# Side-chain edits to a minibinder against a Hydrogenothermaceae PLD domain protein

The target is a PLD phosphodiesterase domain-containing protein from Hydrogenothermaceae: MSKDKIMILSSGDILVEKGIISIESKLLEMLDQTEHDLYIMMYTVSSKPDNFWTKLEELLMKKIGVHFTLESSVKHSNKAIEILKKLDRYDNFNLYFHSGDSPLHAKLIVSDGKRAILGSANISGGGLVQNHEIAVYIEGDKAWTLKNIAKRLIKNL

The starting design is a 65-residue minibinder with three helices: MKPESITASDLMIVVESLEKHALEKGADQDNLKEFVKDALEDVKDNPNAKAFVKFLFGDYVEDLS

Predicted starting complex, target first:
């Protein structure tokens, strides 16, 4: 079995050149690689960046299952809610709201149980591009465990 | 402790520790071992978070015992 690959990702106005890869770039690559399912757990989202939402709808048109969880205790922008309502018309899009004892502050994205991003960045222009955020990219068997964690957290909603 | 048993609260603790050290030190791929050691110190009194950090980063830290 191949060893898992772990990389540090970042966002911000200045990308760090010493091997640090953009969170947005890696996320979009993960969406392009997704063939079976996608689990997204977020605190908040916004209507930006457009490329993320466009690619997400492309996955839905390919009948790829998408499980999207948001924190229920926070206000989400009207534009983001409109996008989510549009996507919720796809029968393979599953929208969940987390309301447990602790807010869903960790951001977790798992593609096919093979690759994942875990970090602090929300899916927003700030979180993916403009803010100074850090994430860990995981590829390999550990991503399968992260998928199981996401599924368990959804079942406890 | 099983990493699959991590709670949302403990997962948040792990992510906050990782963010804290990355913002302080500009964590990158070349100093991942020091980054992991700092995260393990932050979560040393939380068995679930500690187990999850070891699960996630065990391959990159030689002395995790």
């Amino acid at each position: 079995m191949s060893k898992d690959k772990i990389m540090i990702l970042s966002s911000g106005d200045i990308l760090v050149e010493k091997g640090i890869i953009s969170i947005e770039s890696k996320l979009l690559e993960m969406l392009d690689q997704t063939e079976h399912d996608l689990y997204i757990m977020m605190y908040t989202v916004s209507s930006k960046p457009d490329n993320f939402w466009t690619k997400l709808e492309e996955l839905l048109m390919k009948k790829i299952g998408v499980h999207f969880t948001l924190e229920s205790s926070v206000k989400h922008s009207n534009k983001a809610i409109e996008i989510l309502k549009k996507l919720d018309r796809y029968d393979n899009f599953n929208l969940y709201f987390h309301s447990g004892d602790s807010p869903l502050h960790a951001k977790l994205i798992v593609s096919d149980g093979k690759r994942a991003i875990l970090g602090s960045a929300n899916i927003s222009g700030g979180g993916l591009v403009q803010n100074h955020e850090i994430a860990v990219y995981i590829e390999g068997d550990k991503a399968w465990t992260l998928k199981n964690i996401a599924k368990r957290l959804i079942k406890n909603l | 402790m099983k990493p699959e048993s991590i709670t949302a609260s403990d997962l948040m603790i792990v992510v906050e520790s990782l963010e804290k050290h990355a913002l302080e030190k500009g964590a990158d791929q070349d100093n991942l071992k020091e980054f992991v050691k700092d995260a393990l110190e932050d979560v040393k009194d939380n068995p679930n978070a500690k187990a999850f950090v070891k699960f996630l980063f065990g391959d990159y830290v030689e002395d995790l015992s």

The site is largely hydrophobic. The target's strands present Ile6, Ile8, Leu118, Ile134, Val136 and Ile138, while its helical residues add Thr145, Leu146 and Ile149, flanked by the charged Lys142 and Arg152. Target loops supply polar groups at Ser102, His105 and Ser120.

All structures and binding outcomes here are predictions, with no measurements behind them. Each variant is made from and compared with the baseline, the best design so far. Residues belong to the binder unless identified as the target's.

## Arginine in place of Phe52, tyrosine in place of Phe55

With Arg52 and Tyr55, the variant ranks far below the starting design, and no reliable complex is predicted. Phe52 rests against target Leu118, Leu146 and Ile149, and Phe55 against target Lys142 and Thr145. Burying a charge in the first, nonpolar patch is a likely cost, though the two edits cannot be separated.

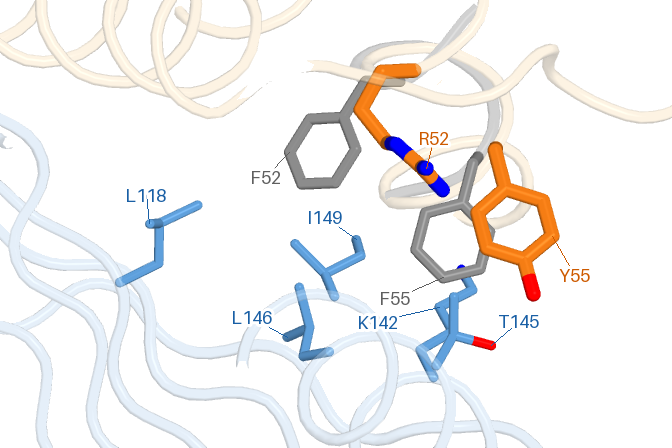
Arg52 and Tyr55 (orange) replace phenylalanines (gray), overlaid on the earlier pose beside target Leu118, Lys142, Thr145, Leu146 and Ile149 (blue). Each close-up shows one of several predicted models, with close polar atoms joined by dashes; the text follows the consensus of the predictions, so the two can differ.

## Serine in place of Met12, isoleucine in place of Val53

Computed binding goes up with Ser12 and Ile53, and both enter the baseline. Met12 only leans on target His105, whereas serine keeps that contact and hydrogen bonds to the backbone of target His105 and Ala106. A small hydroxyl seems to suit this loop. Neither residue at position 53 has a lasting target contact, but an effect within the binder remains possible.

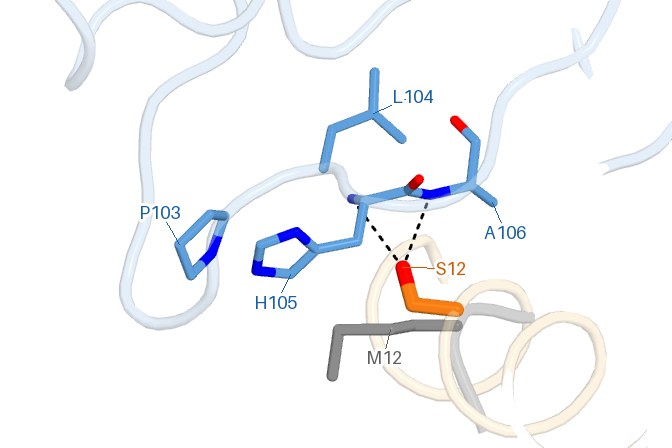
Serine in place of Met12, beside target His105 and Ala106.

## Aspartate in place of Leu56

The Asp56 variant ranks far worse and cannot be placed confidently. Leu56 lies against target Ile138, its backbone hydrogen bonding to target Lys142. Aspartate probably puts a poorly solvated charge on a hydrophobic surface, a cost the nearby lysine does not appear to offset.

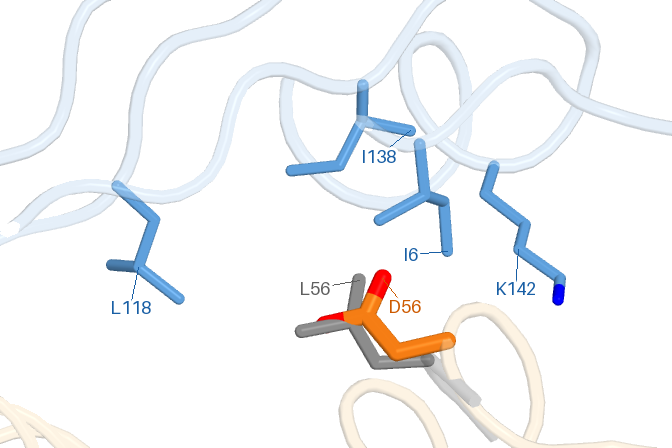
Aspartate in place of Leu56, overlaid on the earlier pose near target Ile138 and Lys142.

## Lysine in place of Ser9, proline in place of Ala27

Lys9 and Pro27 together score above the baseline and are kept. Lysine reaches target Ser102, which serine only grazes. Ala27 skims target Ile8 and Ile20, whereas proline settles against target Leu15, Ile20 and Ile134, perhaps also stiffening its own loop. Glu16 gains a hydrogen bond to target His105. Either edit could be responsible.

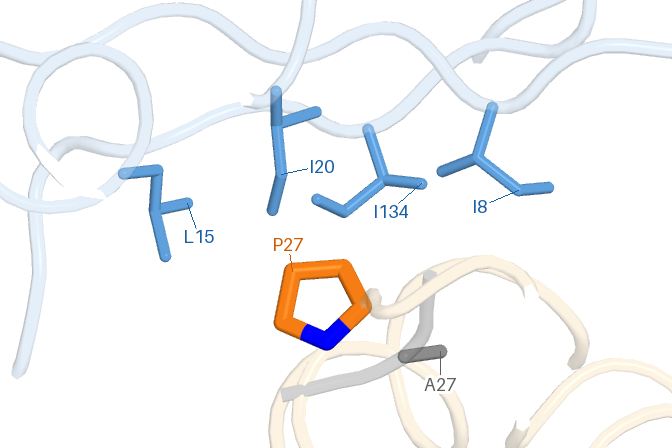
Proline in place of Ala27, with target Ile8, Leu15, Ile20 and Ile134.

## Proline in place of Gly58

Pro58 is predicted to be harmful. It touches target Lys142 more fully than glycine does, but the backbone hydrogen bonds from Phe55 and Leu56 to that lysine disappear, as does Glu16's bond to target His105. Proline may distort the third helix.

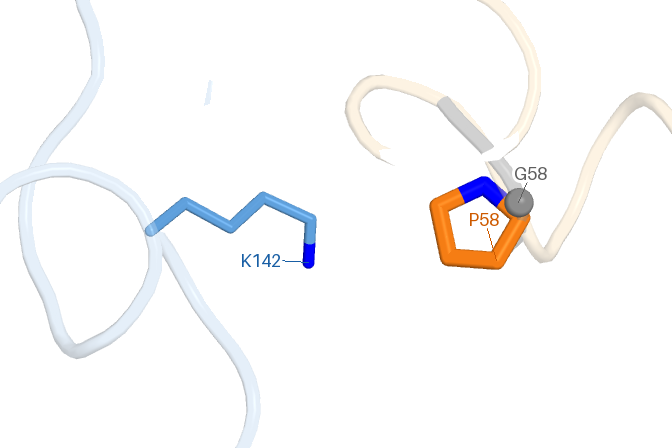
Proline in place of Gly58, beside target Lys142.

## Aspartate in place of Ser5

Asp5 leaves the ranking about the same and is not kept. Like serine, it only brushes target Arg152, so the opposite charges yield no salt bridge. Among other shifts, Leu32 gains contact with target Ile8, while Asp59 loses its salt bridge to target Lys142.

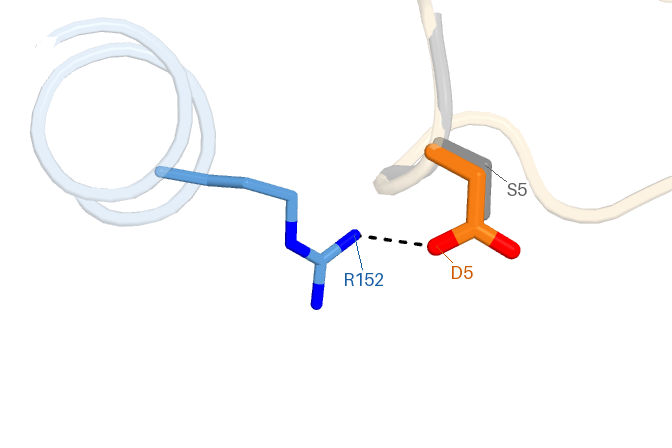
Aspartate in place of Ser5, near target Arg152.

## Alanine in place of Val15, glutamate in place of Lys33

Computed binding goes down with Ala15 and Glu33. Valine fits against target Ala106, Leu118, Gly119 and Ser120, of which alanine retains only Gly119, suggesting an underfilled space. Position 33 has no stable target contact either way, although its charge reversal could matter indirectly.

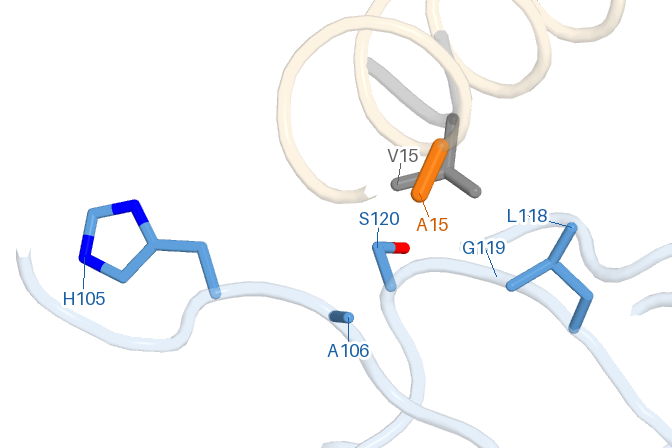
Alanine in place of Val15, with target Ala106, Leu118, Gly119 and Ser120.

## Methionine in place of Glu19, serine in place of Phe52

Met19 with Ser52 scores far below the baseline and gives no dependable binding geometry. The edits remove both Glu19's hydrogen bonds, to target Ser120 and the Ile134 backbone, and the ring covering target Leu118, Leu146 and Ile149. A second large drop involving Phe52 points to that ring, without isolating it.

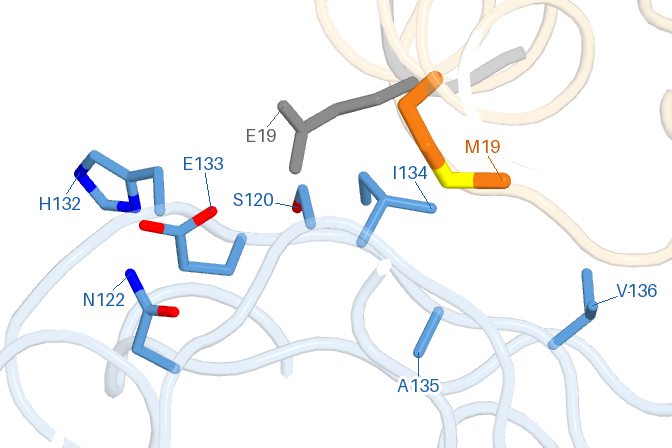
Methionine in place of Glu19, near target Ser120, Glu133 and Ile134.

## Methionine in place of Leu32

The Met32 variant ranks lower, even though methionine presses on target Ile8, which leucine scarcely reaches in this baseline. Some other contacts appear, but Glu4 leaves target Thr145, and target His105 loses its packing with Ser12 and its hydrogen bond with Glu16. These distant losses may outweigh the gains.

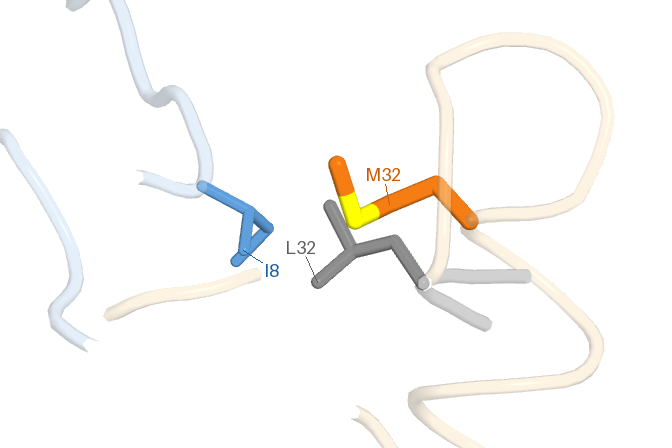
Methionine in place of Leu32, beside target Ile8.

## Methionine in place of Val15, alanine in place of Pro27

Computed binding falls sharply with Met15 and Ala27. Methionine keeps target Ala106 and Leu118 but loses Gly119 and Ser120, suggesting that a long chain fits less well than compact valine. Alanine gives up proline's close fit against target Leu15, Ile20 and Ile134. Both edits may contribute.

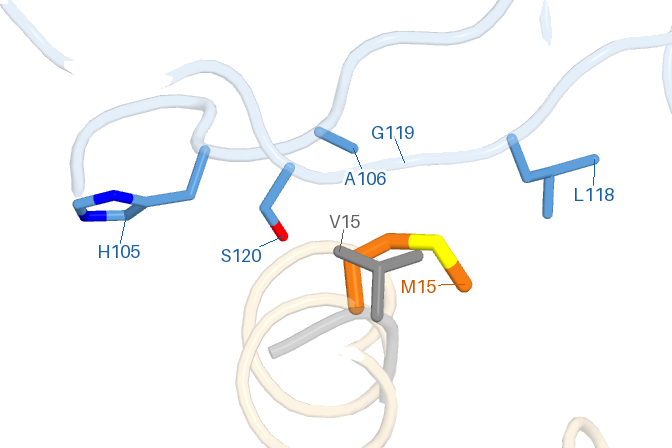
Methionine in place of Val15, with target Ala106, Leu118, Gly119 and Ser120.

## Serine in place of Glu19

Ser19 is predicted to be harmless, ranking about level, and the baseline stands. Glutamate's hydrogen bonds to target Ser120 and Ile134 give way to marginal contacts. Those bonds apparently bring little net benefit, perhaps because a carboxylate must shed water to form them.

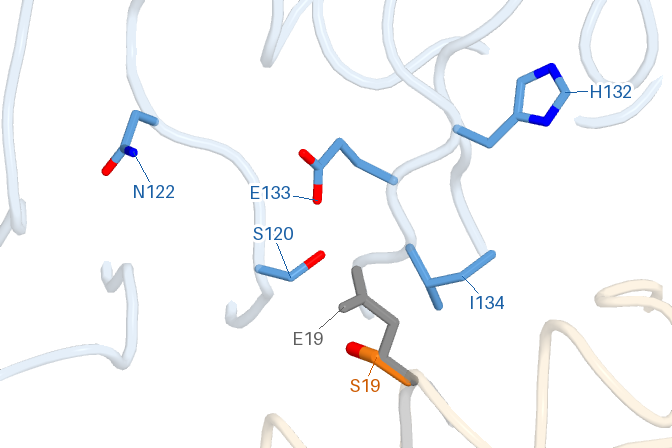
Serine in place of Glu19, near target Ser120, Glu133 and Ile134.

## Leucine in place of Glu4, tyrosine in place of Phe57

Leu4 with Tyr57 ranks far lower, leaving the binder's placement uncertain. In the baseline, Glu4 touches target Thr145 and makes a backbone hydrogen bond to target Arg152, while Phe57 covers target Ile6 and Val136. Tyrosine might bury an unpaired hydroxyl there, but the leucine could also be at fault.

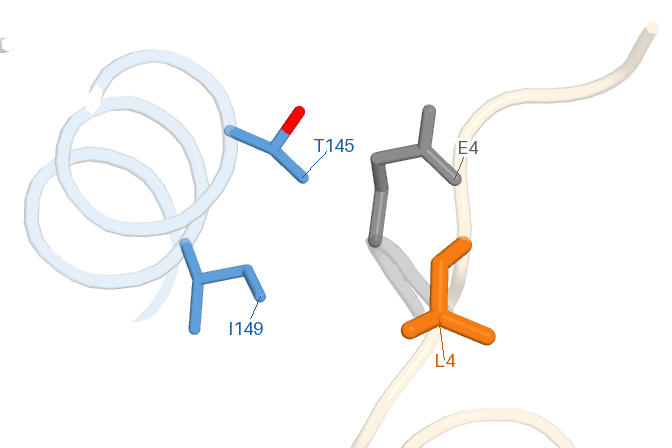
Leucine in place of Glu4, overlaid on the earlier pose beside target Thr145 and Ile149.

## Alanine in place of Glu19, phenylalanine in place of Tyr60

The variant with Ala19 and Phe60 ranks higher and becomes the baseline. Alanine stays against target Ile134 without glutamate's hydrogen bonds, and phenylalanine extends tyrosine's contact with target Ile6 to target Asp4 and Lys5. Shedding polar groups may ease burial. Removing the charge near target Glu133 is unlikely to be the whole explanation, since Ser19 does that without a gain.

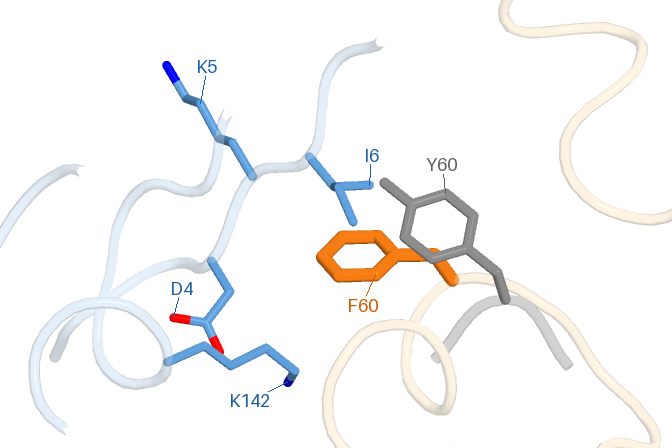
Phenylalanine in place of Tyr60, with target Asp4, Lys5 and Ile6.

## Histidine in place of Phe55, isoleucine in place of Phe57

Together, His55 and Ile57 are predicted to be very harmful, and no convincing complex emerges. Phe55 normally lies along target Lys142 and Thr145, and Phe57 over target Ile6 and Val136. A smaller polar ring and a branched chain probably cover these surfaces less well, though their separate effects are unknown.

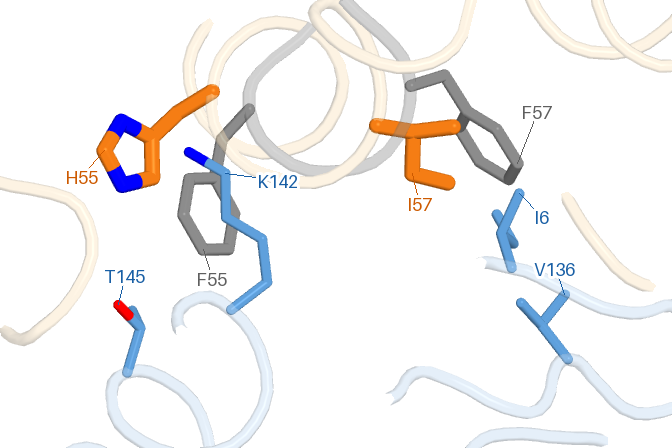
Histidine and isoleucine in place of Phe55 and Phe57, with target Ile6, Val136, Lys142 and Thr145.

## Tyrosine in place of Leu40

Tyr40 is predicted to be helpful and is carried forward. Neither side chain makes a persistent target contact, so direct interactions do not explain the gain. Ala8 now meets target His98 and Leu56 regains target Ile138, which may reflect an adjustment within the binder.

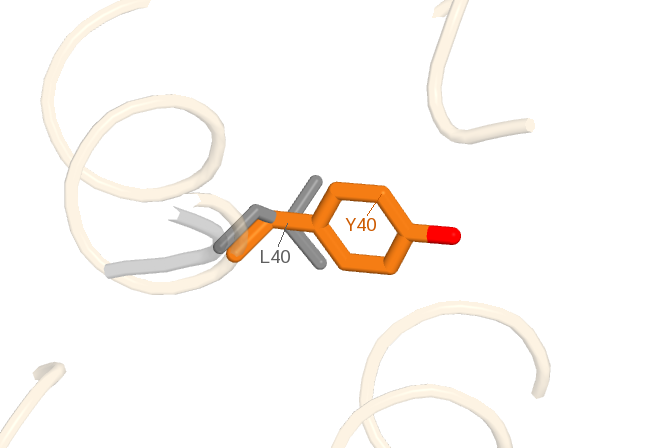
Tyrosine in place of Leu40, with no target residue near enough to draw.

## Isoleucine in place of Ala8, glutamate in place of Leu56

Computed binding drops steeply with Ile8 and Glu56, and the bound arrangement is unresolved. Isoleucine may crowd target His98, which alanine already touches. Glutamate brings a charge to leucine's place against target Ile138, and the earlier aspartate result suggests that this alone could suffice.

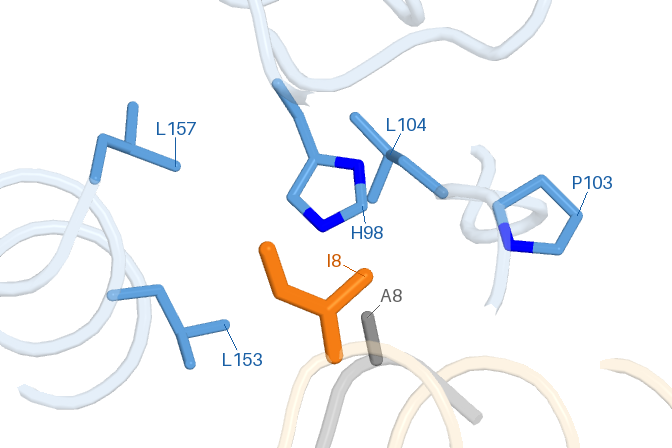
Isoleucine in place of Ala8, near target His98, Pro103 and Leu104.

## Methionine in place of Ile6

The Met6 variant scores far below the baseline. Both side chains touch target Ile149, but the backbone hydrogen bond to target Arg152 is lost. Branched isoleucine may hold the loop in position better than flexible methionine, although the contacts only partly explain so large a drop.

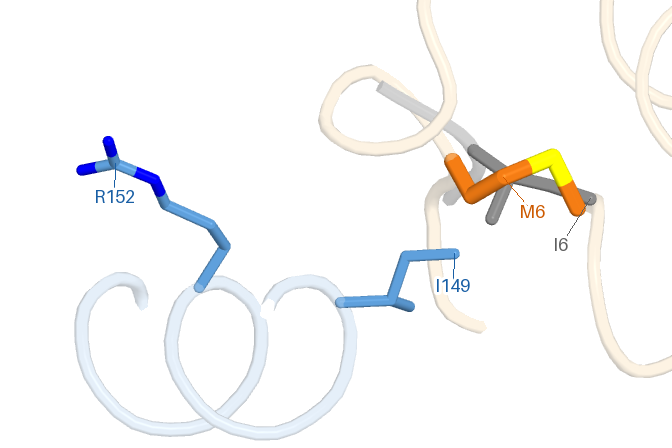
Methionine in place of binder Ile6, beside target Ile149 and Arg152.

## Alanine in place of Leu23, valine in place of Pro27

Ala23 with Val27 ranks worse. Leucine spans target Ile14, His132 and Ile134, whereas alanine merely grazes target Val129. Valine keeps proline's contact with target Ile134 but trades target Ile14 and Ile20 for Ile8. Together the edits seem to leave this hydrophobic patch less covered.

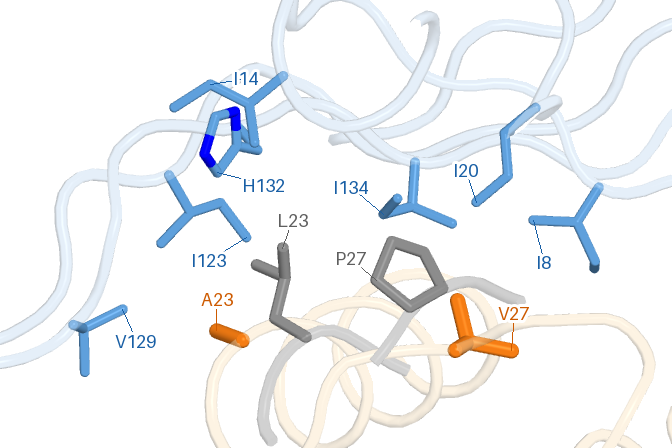
Alanine and valine in place of Leu23 and Pro27, with target Ile8, Ile14, Ile20, His132 and Ile134.

## Valine in place of Pro27, phenylalanine in place of Gln29

Computed binding goes down with Val27 and Phe29. Valine again loses target Ile14. Gln29 hydrogen bonds to the backbone of target Ile6 and Ile8, which a phenyl ring cannot do, and Phe29 hardly meets the target. This strand probably needs a polar partner, though neither edit is tested alone.

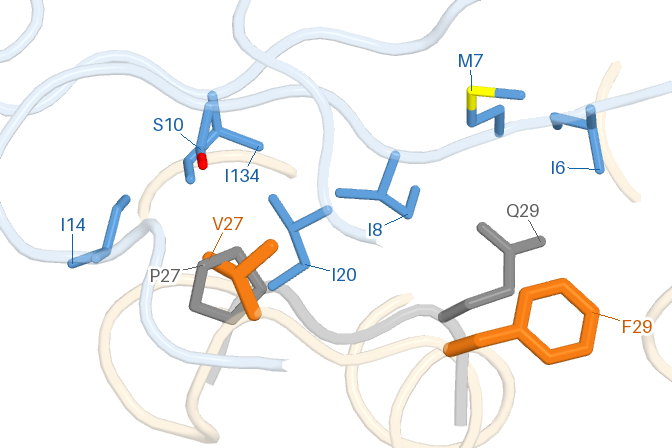
Valine and phenylalanine in place of Pro27 and Gln29, with target Ile6, Ile8, Ile14, Ile20 and Ile134.

## The combined edits and what the target favors

The best design is the Tyr40 variant, which also carries Lys9, Ser12, Ala19, Pro27, Ile53 and Phe60. It ranks far above the start and has a confidently predicted interface.

Its sequence is: MKPESITAKDLSIVVESLAKHALEKGPDQDNLKEFVKDAYEDVKDNPNAKAFIKFLFGDFVEDLS

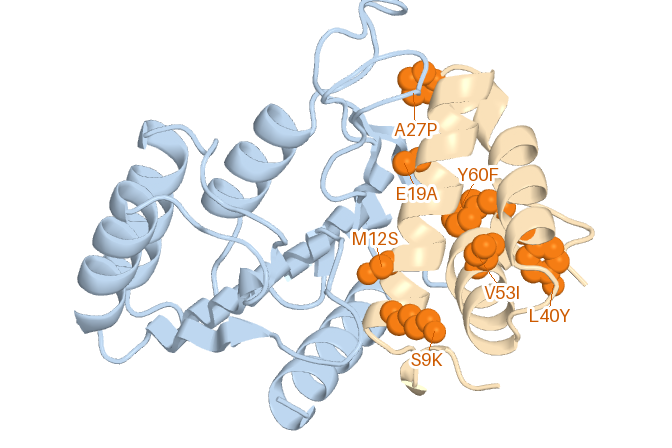
The final complex, with the target pale blue, the binder pale orange and the side chains that differ from the start as orange spheres.

The predictions favor a hydrophobic third helix, with phenylalanines at 52, 55 and 57 and leucine at 56, covering target Leu118, Val136, Ile138 and the adjoining helix. They also favor branched Ile6 against target Ile149, compact Val15 against target residues 118 to 120, and Leu23 and Pro27 around target Ile14 and Ile134. Single edits support Ile6 and Leu56, while the rest are inferred from pairs.

Polar side chains appear most useful where they meet the target's backbone, as Ser12 and Gln29 do. Position 19 can be small and neutral, phenylalanine suits position 60, and tyrosine at 40 helps from outside the interface. The predictions argue against acidic residues at 56, replacing the phenylalanines of the third helix, proline at 58, shrinking or lengthening Val15, and methionine at 6 or 32.